# A nanobody interface with a Bacteroidota Rieske protein

The target is a Rieske domain-containing protein from Bacteroidota.

Target sequence: MTTIKKFYLLLISLFIFSSCAEENPEVFVDELPLPDPFQLSLNLDLVSYQSLQFEKNVILEDYGLNGIIVVKKSDFDYAAFERTCPYEPEKECSIISMNAGQQYLECECGNSFYNLSGYPTNSPSPRKLREYYTSLSGNTLYIDNTIVSSPNQ

Starting nanobody, numbered sequentially rather than by an antibody scheme: DVQLVESGGGLVNPGGSLRLSCAASGRTFSTFSMGWFRQAPGKEREFVVAISWRGRTYDAVSLEGRFTISRDNAKNTVYLQINSLRPEDTAVYYCASMGVVVSADGITEALVDYWGQGTLVTVSS

Computed backbone of the complex, before any changes:
């Protein structure tokens, strides 16, 4: 009887050593809330929007959650991003702006960076910027609150 | 189609105050910015003040903050409070609805979608 109990205790201790693996669950519990609805048209010929041509961006403060940054990627290629950073969005500094050299977008918290297509270029931000739908027709840029989903782009 | 109807113009004494109203009618102002322009006799129409649908205000720098805009969304009405009135404030005041506002410097007549008929303010000299 004692020999079988000692063998059973030895087997239990072997299984204990294999149970220390920490699971690293990636849980996407927080998603940015939906903005109030908007449908915008920007006549790019107007002086109102000339910073988009000369500074490669314009900020529309009255739309989205904390504003929209419109980016000129090329002469015929524009994008509109939510200014709320997807990383730590509750912080007051979690606001997207274009860097002074006009080469990338940055969170003003200083902890996340994005290319001009809104994809993260560093850790710890695993998420693309929220992108709103855009369509260029002639020299009028249309923007609405339809969220463009592109997780593998 | 949008209609804008101004009211509240009239004759006032220098140093006085006046409140103009603009009633908007018609469909769907979900994202409009609203504002006021004025045209003095013999001058071009100039921007005074604007308010976004979220309540952000934009002021012409030259007007020294004497002009305050507000919005009552329940009444579809914008207001212009004019304080410390001067003879040079004599003008026809126009209500306007406009496109996306970025800065006060970008607010020109080309941004305006709909104009009111105007209301005359006369400041006695």
């Amino acid at each position: 009887m004692t020999t079988i109990k000692k063998f059973y205790l030895l087997l239990i201790s072997l299984f204990i050593f294999s149970s220390c693996a920490e699971e690293n669950p990636e849980v996407f519990v927080d998603e940015l809330p939906l903005p109030d609805p908007f449908q915008l048209s920007l006549n790019l010929d107007l002086v109102s929007y000339q910073s988009l041509q000369f500074e490669k961006n314009v900020i529309l403060e009255d739309y989205g959650l904390n504003g929209i940054i419109v980016v000129k990627k090329s002469d015929f290629d524009y994008a509109a991003f939510e200014r709320t950073c997807p990383y730590e969005p509750e912080k007051e500094c979690s606001i997207i702006s274009m860097n002074a050299g006009q080469q990338y977008l940055e969170c003003e918290c200083g902890n996340s960076f994005y290319n001009l297509s809104g994809y993260p270029t560093n850790s710890p931000s695993p998420r693309k910027l929220r992108e709103y739908y855009t369509s260029l027709s002639g020299n009028t840029l249309y923007i609405d609150n339809t969220i463009v989903s592109s997780p593998n782009q | 189609d949008v209609q804008l109807v101004e009211s509240g113009g009239g004759l006032v004494n220098p140093g006085g105050s006046l409140r103009l109203s603009c009633a908007a009618s018609g469909r769907t102002f979900s994202t409009f910015s609203m504002g006021w322009f004025r045209q003095a006799p013999g001058k071009e129409r100039e921007f005074v003040v604007a308010i976004s649908w979220r309540g952000r205000t934009y002021d012409a720098v030259s007007l020294e903050g004497r002009f305050t805009i507000s919005r009552d969304n329940a009444k579809n009405t914008v207001y212009l409070q004019i304080n410390s009135l001067r003879p040079e404030d004599t003008a026809v005041y126009y209500c306007a609805s406009m496109g996306v506002v970025v800065s006060a410097d970008g607010i020109t007549e080309a941004l305006v979608d709909y104009w009111g008929q105007g209301t005359l303010v006369t400041v006695s000299s």

All structures and effects of edits described here come from computational prediction, not measurement.

## Loops around the target's Tyr49 and Tyr63

The first trial puts arginine in place of both Trp53, in the binder's CDR2 loop, and Leu111, in CDR3. Trp53 rests against the target's Asp36 and Tyr63, while Leu111 grazes its Leu46, Ser48 and Tyr49. Predicted binding is greatly reduced. No reliable bound arrangement emerges, and the effects of the two new positive charges cannot be separated.

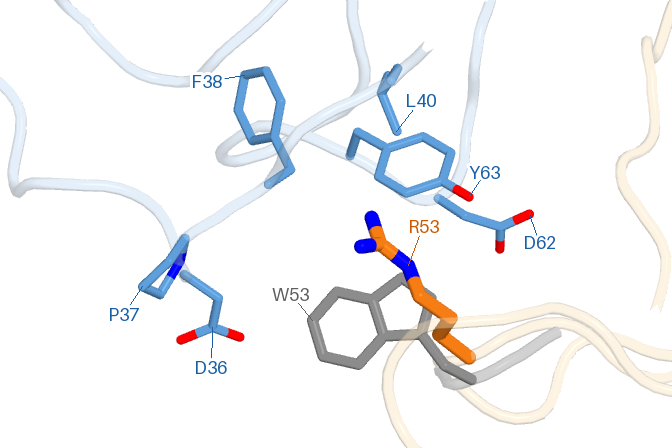
Arginine (orange) in place of Trp53 (gray), overlaid on the baseline pose near target Asp36 and Tyr63 (blue). These views use one predicted model apiece and draw its polar contacts as dashes; a bond that most other predictions lack is treated as absent in the text.

Tryptophan in place of Gly99 alters a CDR3 residue that only brushes the target's Tyr49. Against the baseline, still the starting design, predicted binding is sharply reduced. The binder cannot be placed with confidence, perhaps because the loop needs glycine's small size or backbone freedom.

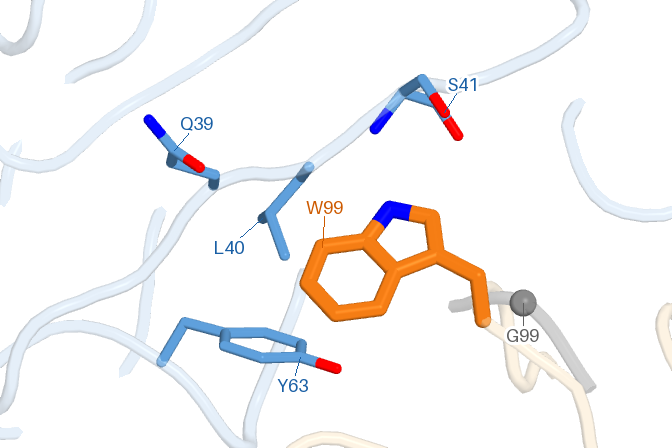
Tryptophan in place of Gly99, overlaid near target Leu40 and Tyr63.

The next trial combines serine in place of Val100 with threonine in place of the lightly touching Leu111. Val100, in CDR3, nestles among the target's Leu40, Leu42, Tyr49, Leu60 and Tyr63, and its backbone hydrogen-bonds to Tyr49. The pair leaves predicted binding much reduced, with no dependable complex. A small polar serine plausibly suits this hydrophobic patch poorly, though the threonine may also matter.

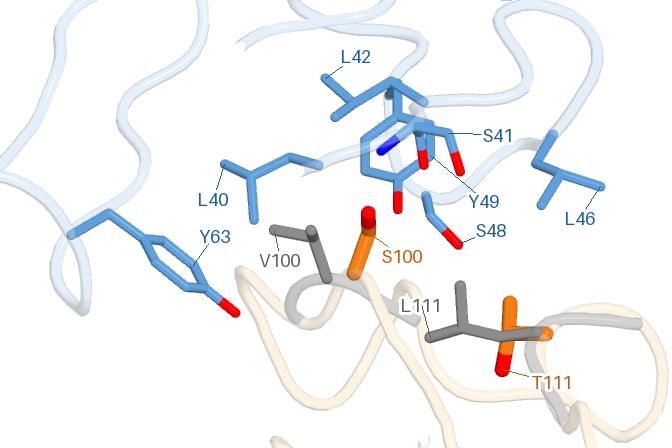
Serine and threonine in place of Val100 and Leu111, overlaid near target Leu40, Leu42 and Tyr49.

Leucine in place of Val100 is paired with methionine in place of Val102. The first valine occupies that hydrophobic patch, and the second lies against the target's Tyr49 and Val58. Predicted binding is strongly reduced, and the binder's placement is uncertain. Both replacements are nonpolar, which suggests that size or shape matters at one or both sites.

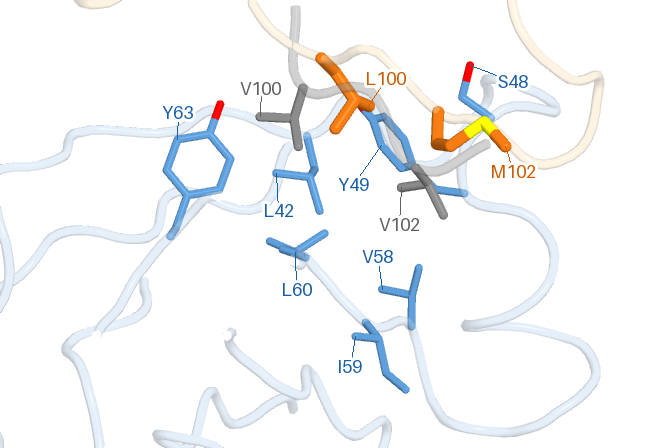
Leucine and methionine in place of Val100 and Val102, overlaid near target Tyr49, Val58 and Leu60.

Methionine in place of Leu111 changes only the residue skimming the target's Leu46, Ser48 and Tyr49. The result is greatly reduced predicted binding, without a trustworthy complex. Leucine's faint contacts do not explain so large an effect.

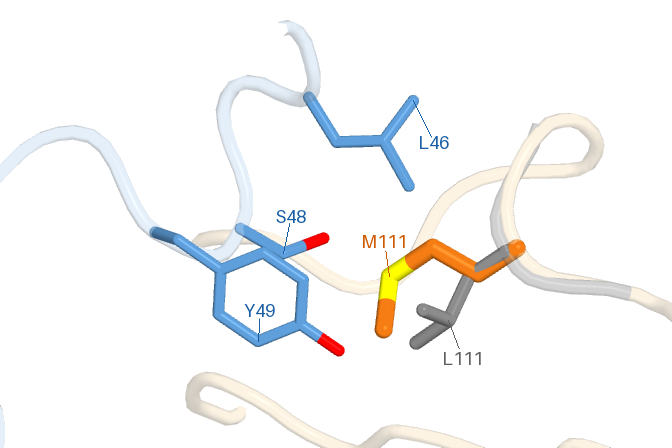
Methionine in place of Leu111, overlaid near target Leu46, Ser48 and Tyr49.

## Near the target's Asp62, Tyr63 and Ser48

Aspartate in place of Ser33 adds a negative charge in CDR1, where the serine has no consistent contact with the target. Predicted binding is improved, and this design becomes the baseline. Asp33 itself only grazes the target's Tyr63, but the binder's Trp53 gains a hydrogen bond to that tyrosine. Meanwhile, binder Arg54 loses its bond to the backbone of target Gly64, and binder Val100 loses contact with target Leu60. The benefit may be indirect, through the positioning of neighboring CDR2.

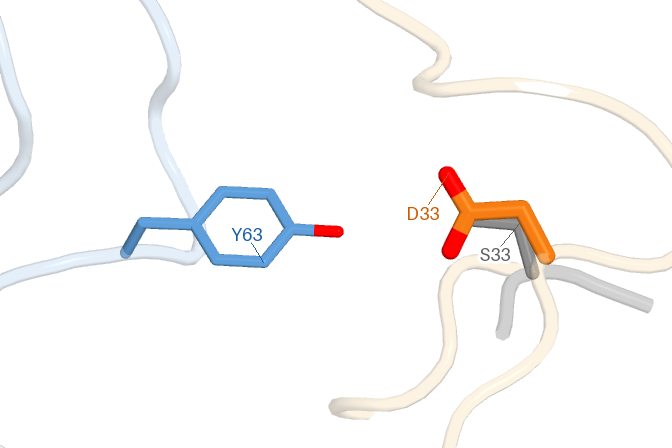
Aspartate in place of Ser33, beside target Tyr63.

On this baseline, arginine in place of Trp53 comes with aspartate in place of Leu111. The tryptophan touches and hydrogen-bonds to the target's Tyr63, while the leucine still skims its Leu46, Ser48 and Tyr49. Together they give improved predicted binding, and both are carried forward.

Arg53 stays against target Tyr63, and Asp111 hydrogen-bonds to target Ser48. The binder's Arg54 gives up a salt bridge with target Asp36 but gains contact with Tyr63 and a bond to the Pro37 backbone, while binder Val102 reaches target Leu60. A carboxylate is a good partner for a serine hydroxyl, and arginine can lie along an aromatic ring, but neither edit can be credited alone. Arg53 also appeared in the first trial, so its value may depend on the binder's residues at 33 and 111.

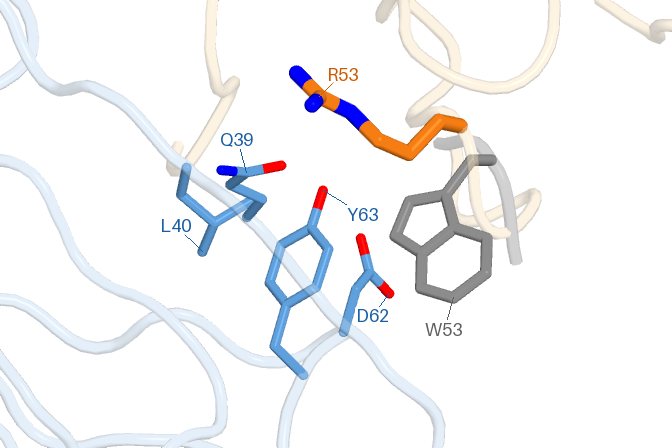
Arginine in place of Trp53, near target Asp62 and Tyr63.

Within CDR2, arginine in place of Ser52 accompanies tyrosine in place of Arg53. The serine hydrogen-bonds to the target's Asp62, and the outgoing arginine leans on its Tyr63. Predicted binding is reduced by a wide margin, and no reliable complex results. Although arginine can pair with aspartate, it may be too long for serine's spot, and the tyrosine could also contribute.

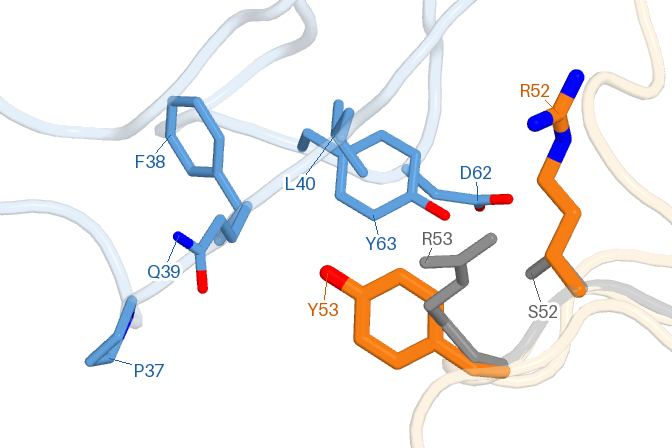
Arginine and tyrosine in place of Ser52 and Arg53, overlaid near target Asp62 and Tyr63.

Leucine in place of Arg53 isolates the position that leans on target Tyr63. With this edit, predicted binding is greatly reduced. Leu53 still touches that tyrosine and bonds to it through the backbone, and binder Asp33 bonds to it too. Despite these and other gains, binder Arg56 loses its contact with target Glu61 and its salt bridge with Asp62, and binder Val102 leaves target Leu60. A positive charge at 53 may help seat this baseline's CDR2 against an acidic surface.

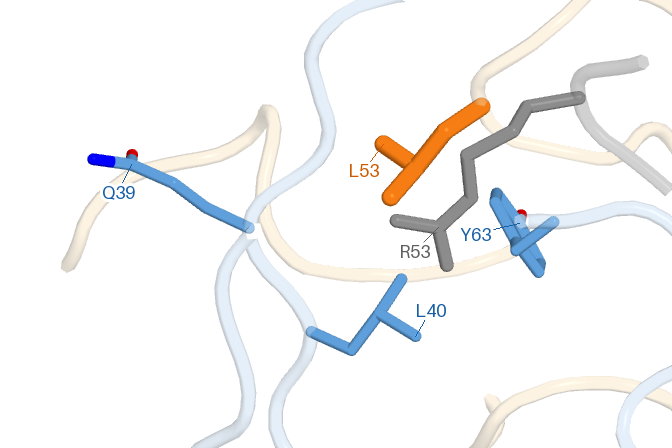
Leucine in place of Arg53, near target Leu40 and Tyr63.

## The target's Val58 strand and the loop beyond

Phenylalanine in place of Val102 enlarges a side chain that meets the target's Tyr49, Val58 and Leu60. Predicted binding is heavily reduced, with no convincing placement of the binder. The ring is probably too bulky for the space valine fills.

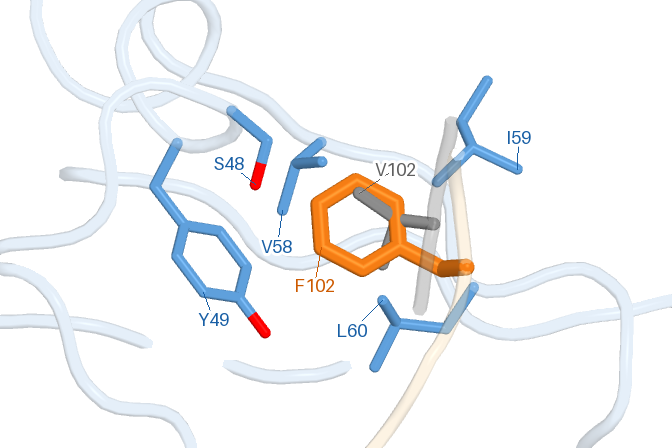
Phenylalanine in place of Val102, near target Tyr49, Val58 and Leu60.

Glutamate in place of Asp33 and threonine in place of Ser52 each add one carbon. Asp33 lightly touches target Tyr63, and Ser52 bonds to target Asp62. Here predicted binding is much reduced, and the complex is uncertain. Because the carboxylate and hydroxyl both remain, reach or crowding at one or both positions is a likely cause.

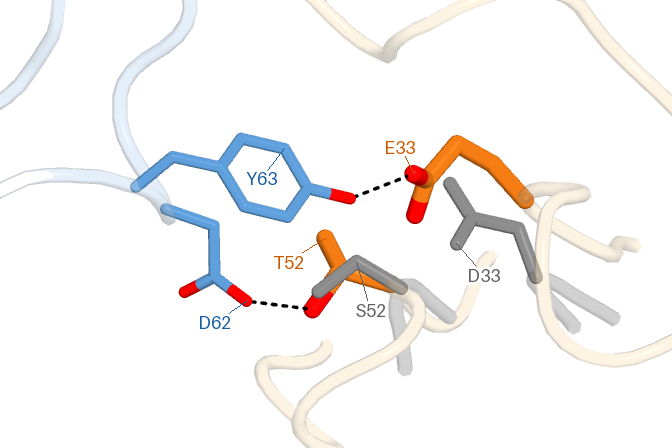
Glutamate and threonine in place of Asp33 and Ser52, near target Asp62 and Tyr63.

In CDR3, leucine in place of Val102 joins valine in place of Ile107. Val102 sits against the target's Tyr49, Val58 and Leu60, whereas Ile107 just brushes its Ser48. Predicted binding is sharply reduced. Leu102 touches target Ser48, Tyr49 and Leu60 but not Val58, and Val107 grazes target Leu46. The binder shifts: among other changes, its Arg53 gains a salt bridge with target Asp36, while its Arg54 lets go of target Pro37 and Tyr63. The longer leucine may push the loops out of position, though the edits are not separated.

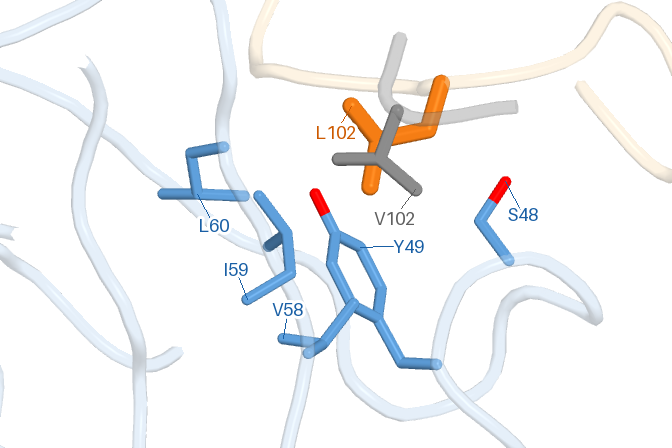
Leucine in place of Val102, near target Ser48, Tyr49 and Leu60.

## Polar edges at the target's Ser48 and Asp62

Another trial uses glutamine in place of the binder's Tyr58 and arginine in place of Asp105. Tyr58, in CDR2, now only grazes target Asp62, and Asp105, in CDR3, has no stable target contact. The outcome is strongly reduced predicted binding, with no dependable bound arrangement. These sparse contacts do not account for it, though losing a ring or reversing a charge could alter loop shape.

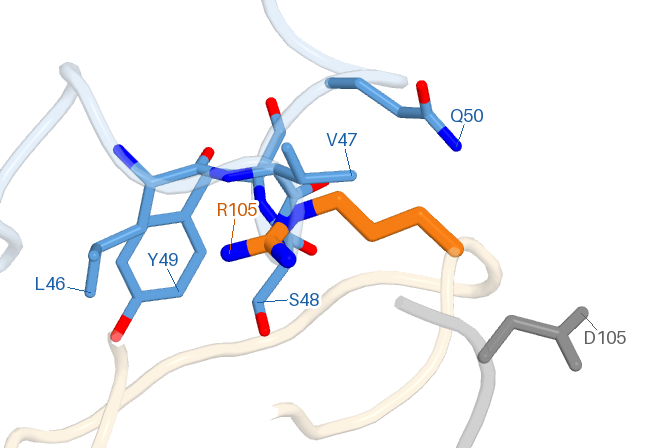
Arginine in place of Asp105, overlaid near target Val47 and Ser48.

Isoleucine in place of Val102 is tried with leucine in place of Ile107. The former site meets the target's Tyr49, Val58 and Leu60, and the latter skims its Ser48. Predicted binding is greatly reduced. Ile102 keeps the first two contacts but not Leu60, and Leu107 still skims Ser48. Binder Arg56 gains a salt bridge with target Glu61, but binder Gly106 loses its backbone hydrogen bond to target Ser48, suggesting that CDR3 sits less well.

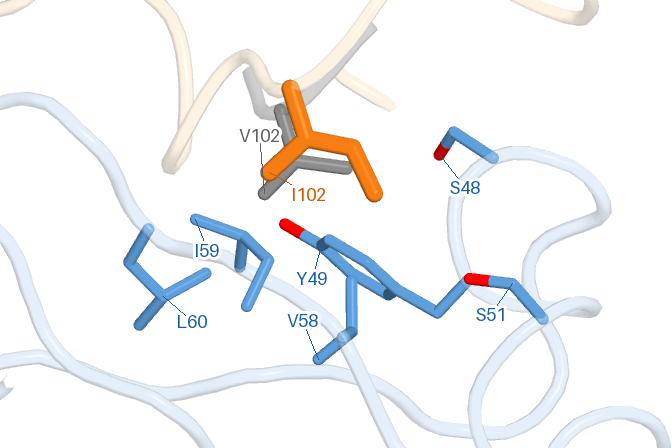
Isoleucine in place of Val102, near target Tyr49, Val58 and Leu60.

Isoleucine in place of Val101, which has no persistent target contact, is combined with valine in place of Ile107, which brushes target Ser48. Again, predicted binding is much reduced. Neither new residue holds a target contact. As before, binder Arg56 gains the bridge to target Glu61 and binder Gly106 loses its bond to target Ser48. Both trials change Ile107, so it may support that backbone bond, although it is never edited alone.

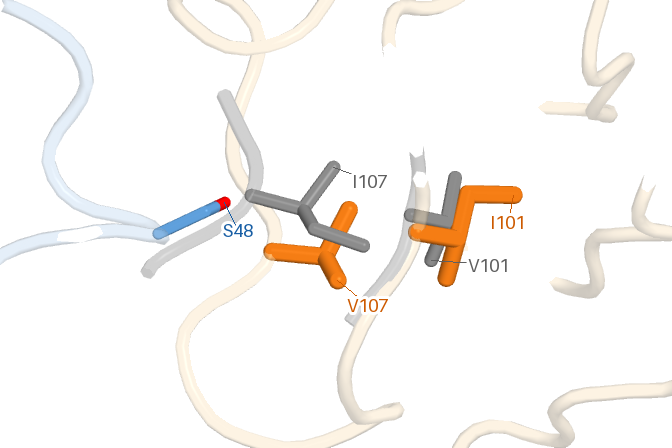
Isoleucine and valine in place of Val101 and Ile107, with target Ser48.

Leucine in place of Arg53 is paired with histidine in place of Arg56. Arg53 rests on the target's Tyr63, while Arg56 lies against its Glu61 and Asp62 and forms a salt bridge with the latter. Predicted binding is steeply reduced, and the binder has no reliable placement. Removing positive charge beside acidic residues is a plausible cause, but Leu53 alone already carries a large penalty, so histidine's share is unknown.

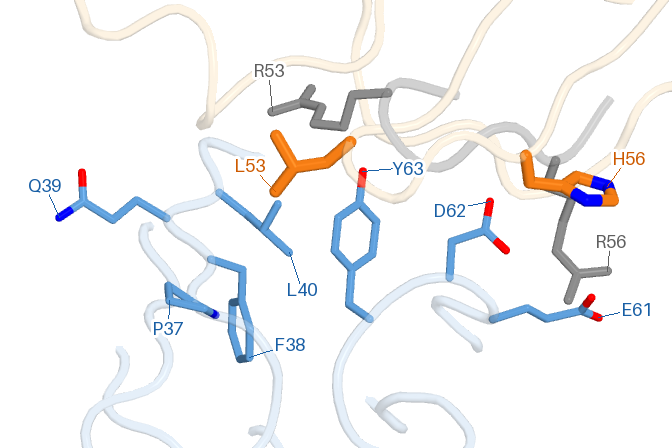
Leucine and histidine in place of Arg53 and Arg56, near target Glu61, Asp62 and Tyr63.

## The whole interface

The best design carries aspartate in place of Ser33, arginine in place of Trp53 and aspartate in place of Leu111. Its predicted binding is greatly improved over the start, and its interface is modelled with confidence.

Final sequence: DVQLVESGGGLVNPGGSLRLSCAASGRTFSTFDMGWFRQAPGKEREFVVAISRRGRTYDAVSLEGRFTISRDNAKNTVYLQINSLRPEDTAVYYCASMGVVVSADGITEADVDYWGQGTLVTVSS

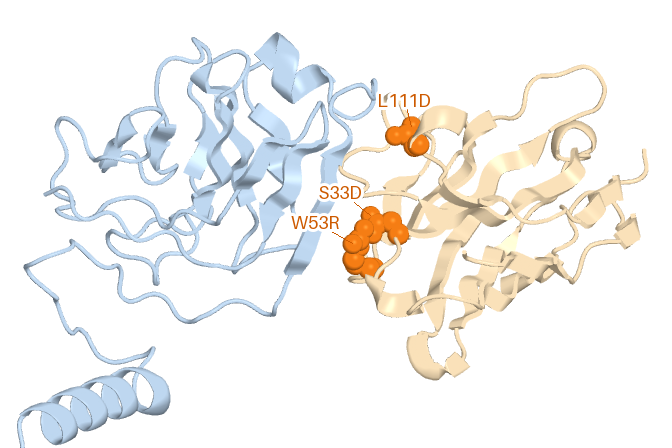
The final complex, with the target pale blue, the binder pale orange and side chains that differ from the start as orange spheres.

The predictions favor a polar, positively charged CDR2 facing the target's Glu61, Asp62 and Tyr63. A small Ser52 hydrogen-bonds to the aspartate, Arg56 forms a salt bridge with it, and Arg53 lies against the tyrosine. The binder's Arg54 bonds to the target backbone at Pro37 and Asp62. In nearby CDR1, aspartate is preferred to serine at 33.

In CDR3, they favor compact hydrophobic side chains: Val100 against target Leu40 and Leu42, and Val102 against target Tyr49, Val58 and Leu60. Hydrogen bonds complete the fit, from the binder's Val100 backbone to target Tyr49, and from its Gly106 backbone and Asp111 to target Ser48.

The predictions disfavor large rings at binder positions 99 and 102, leucine at 53 and methionine at 111. Paired edits also argue, less directly, against enlarging Ser52 or replacing Val100 or Ile107, even with chemically similar residues.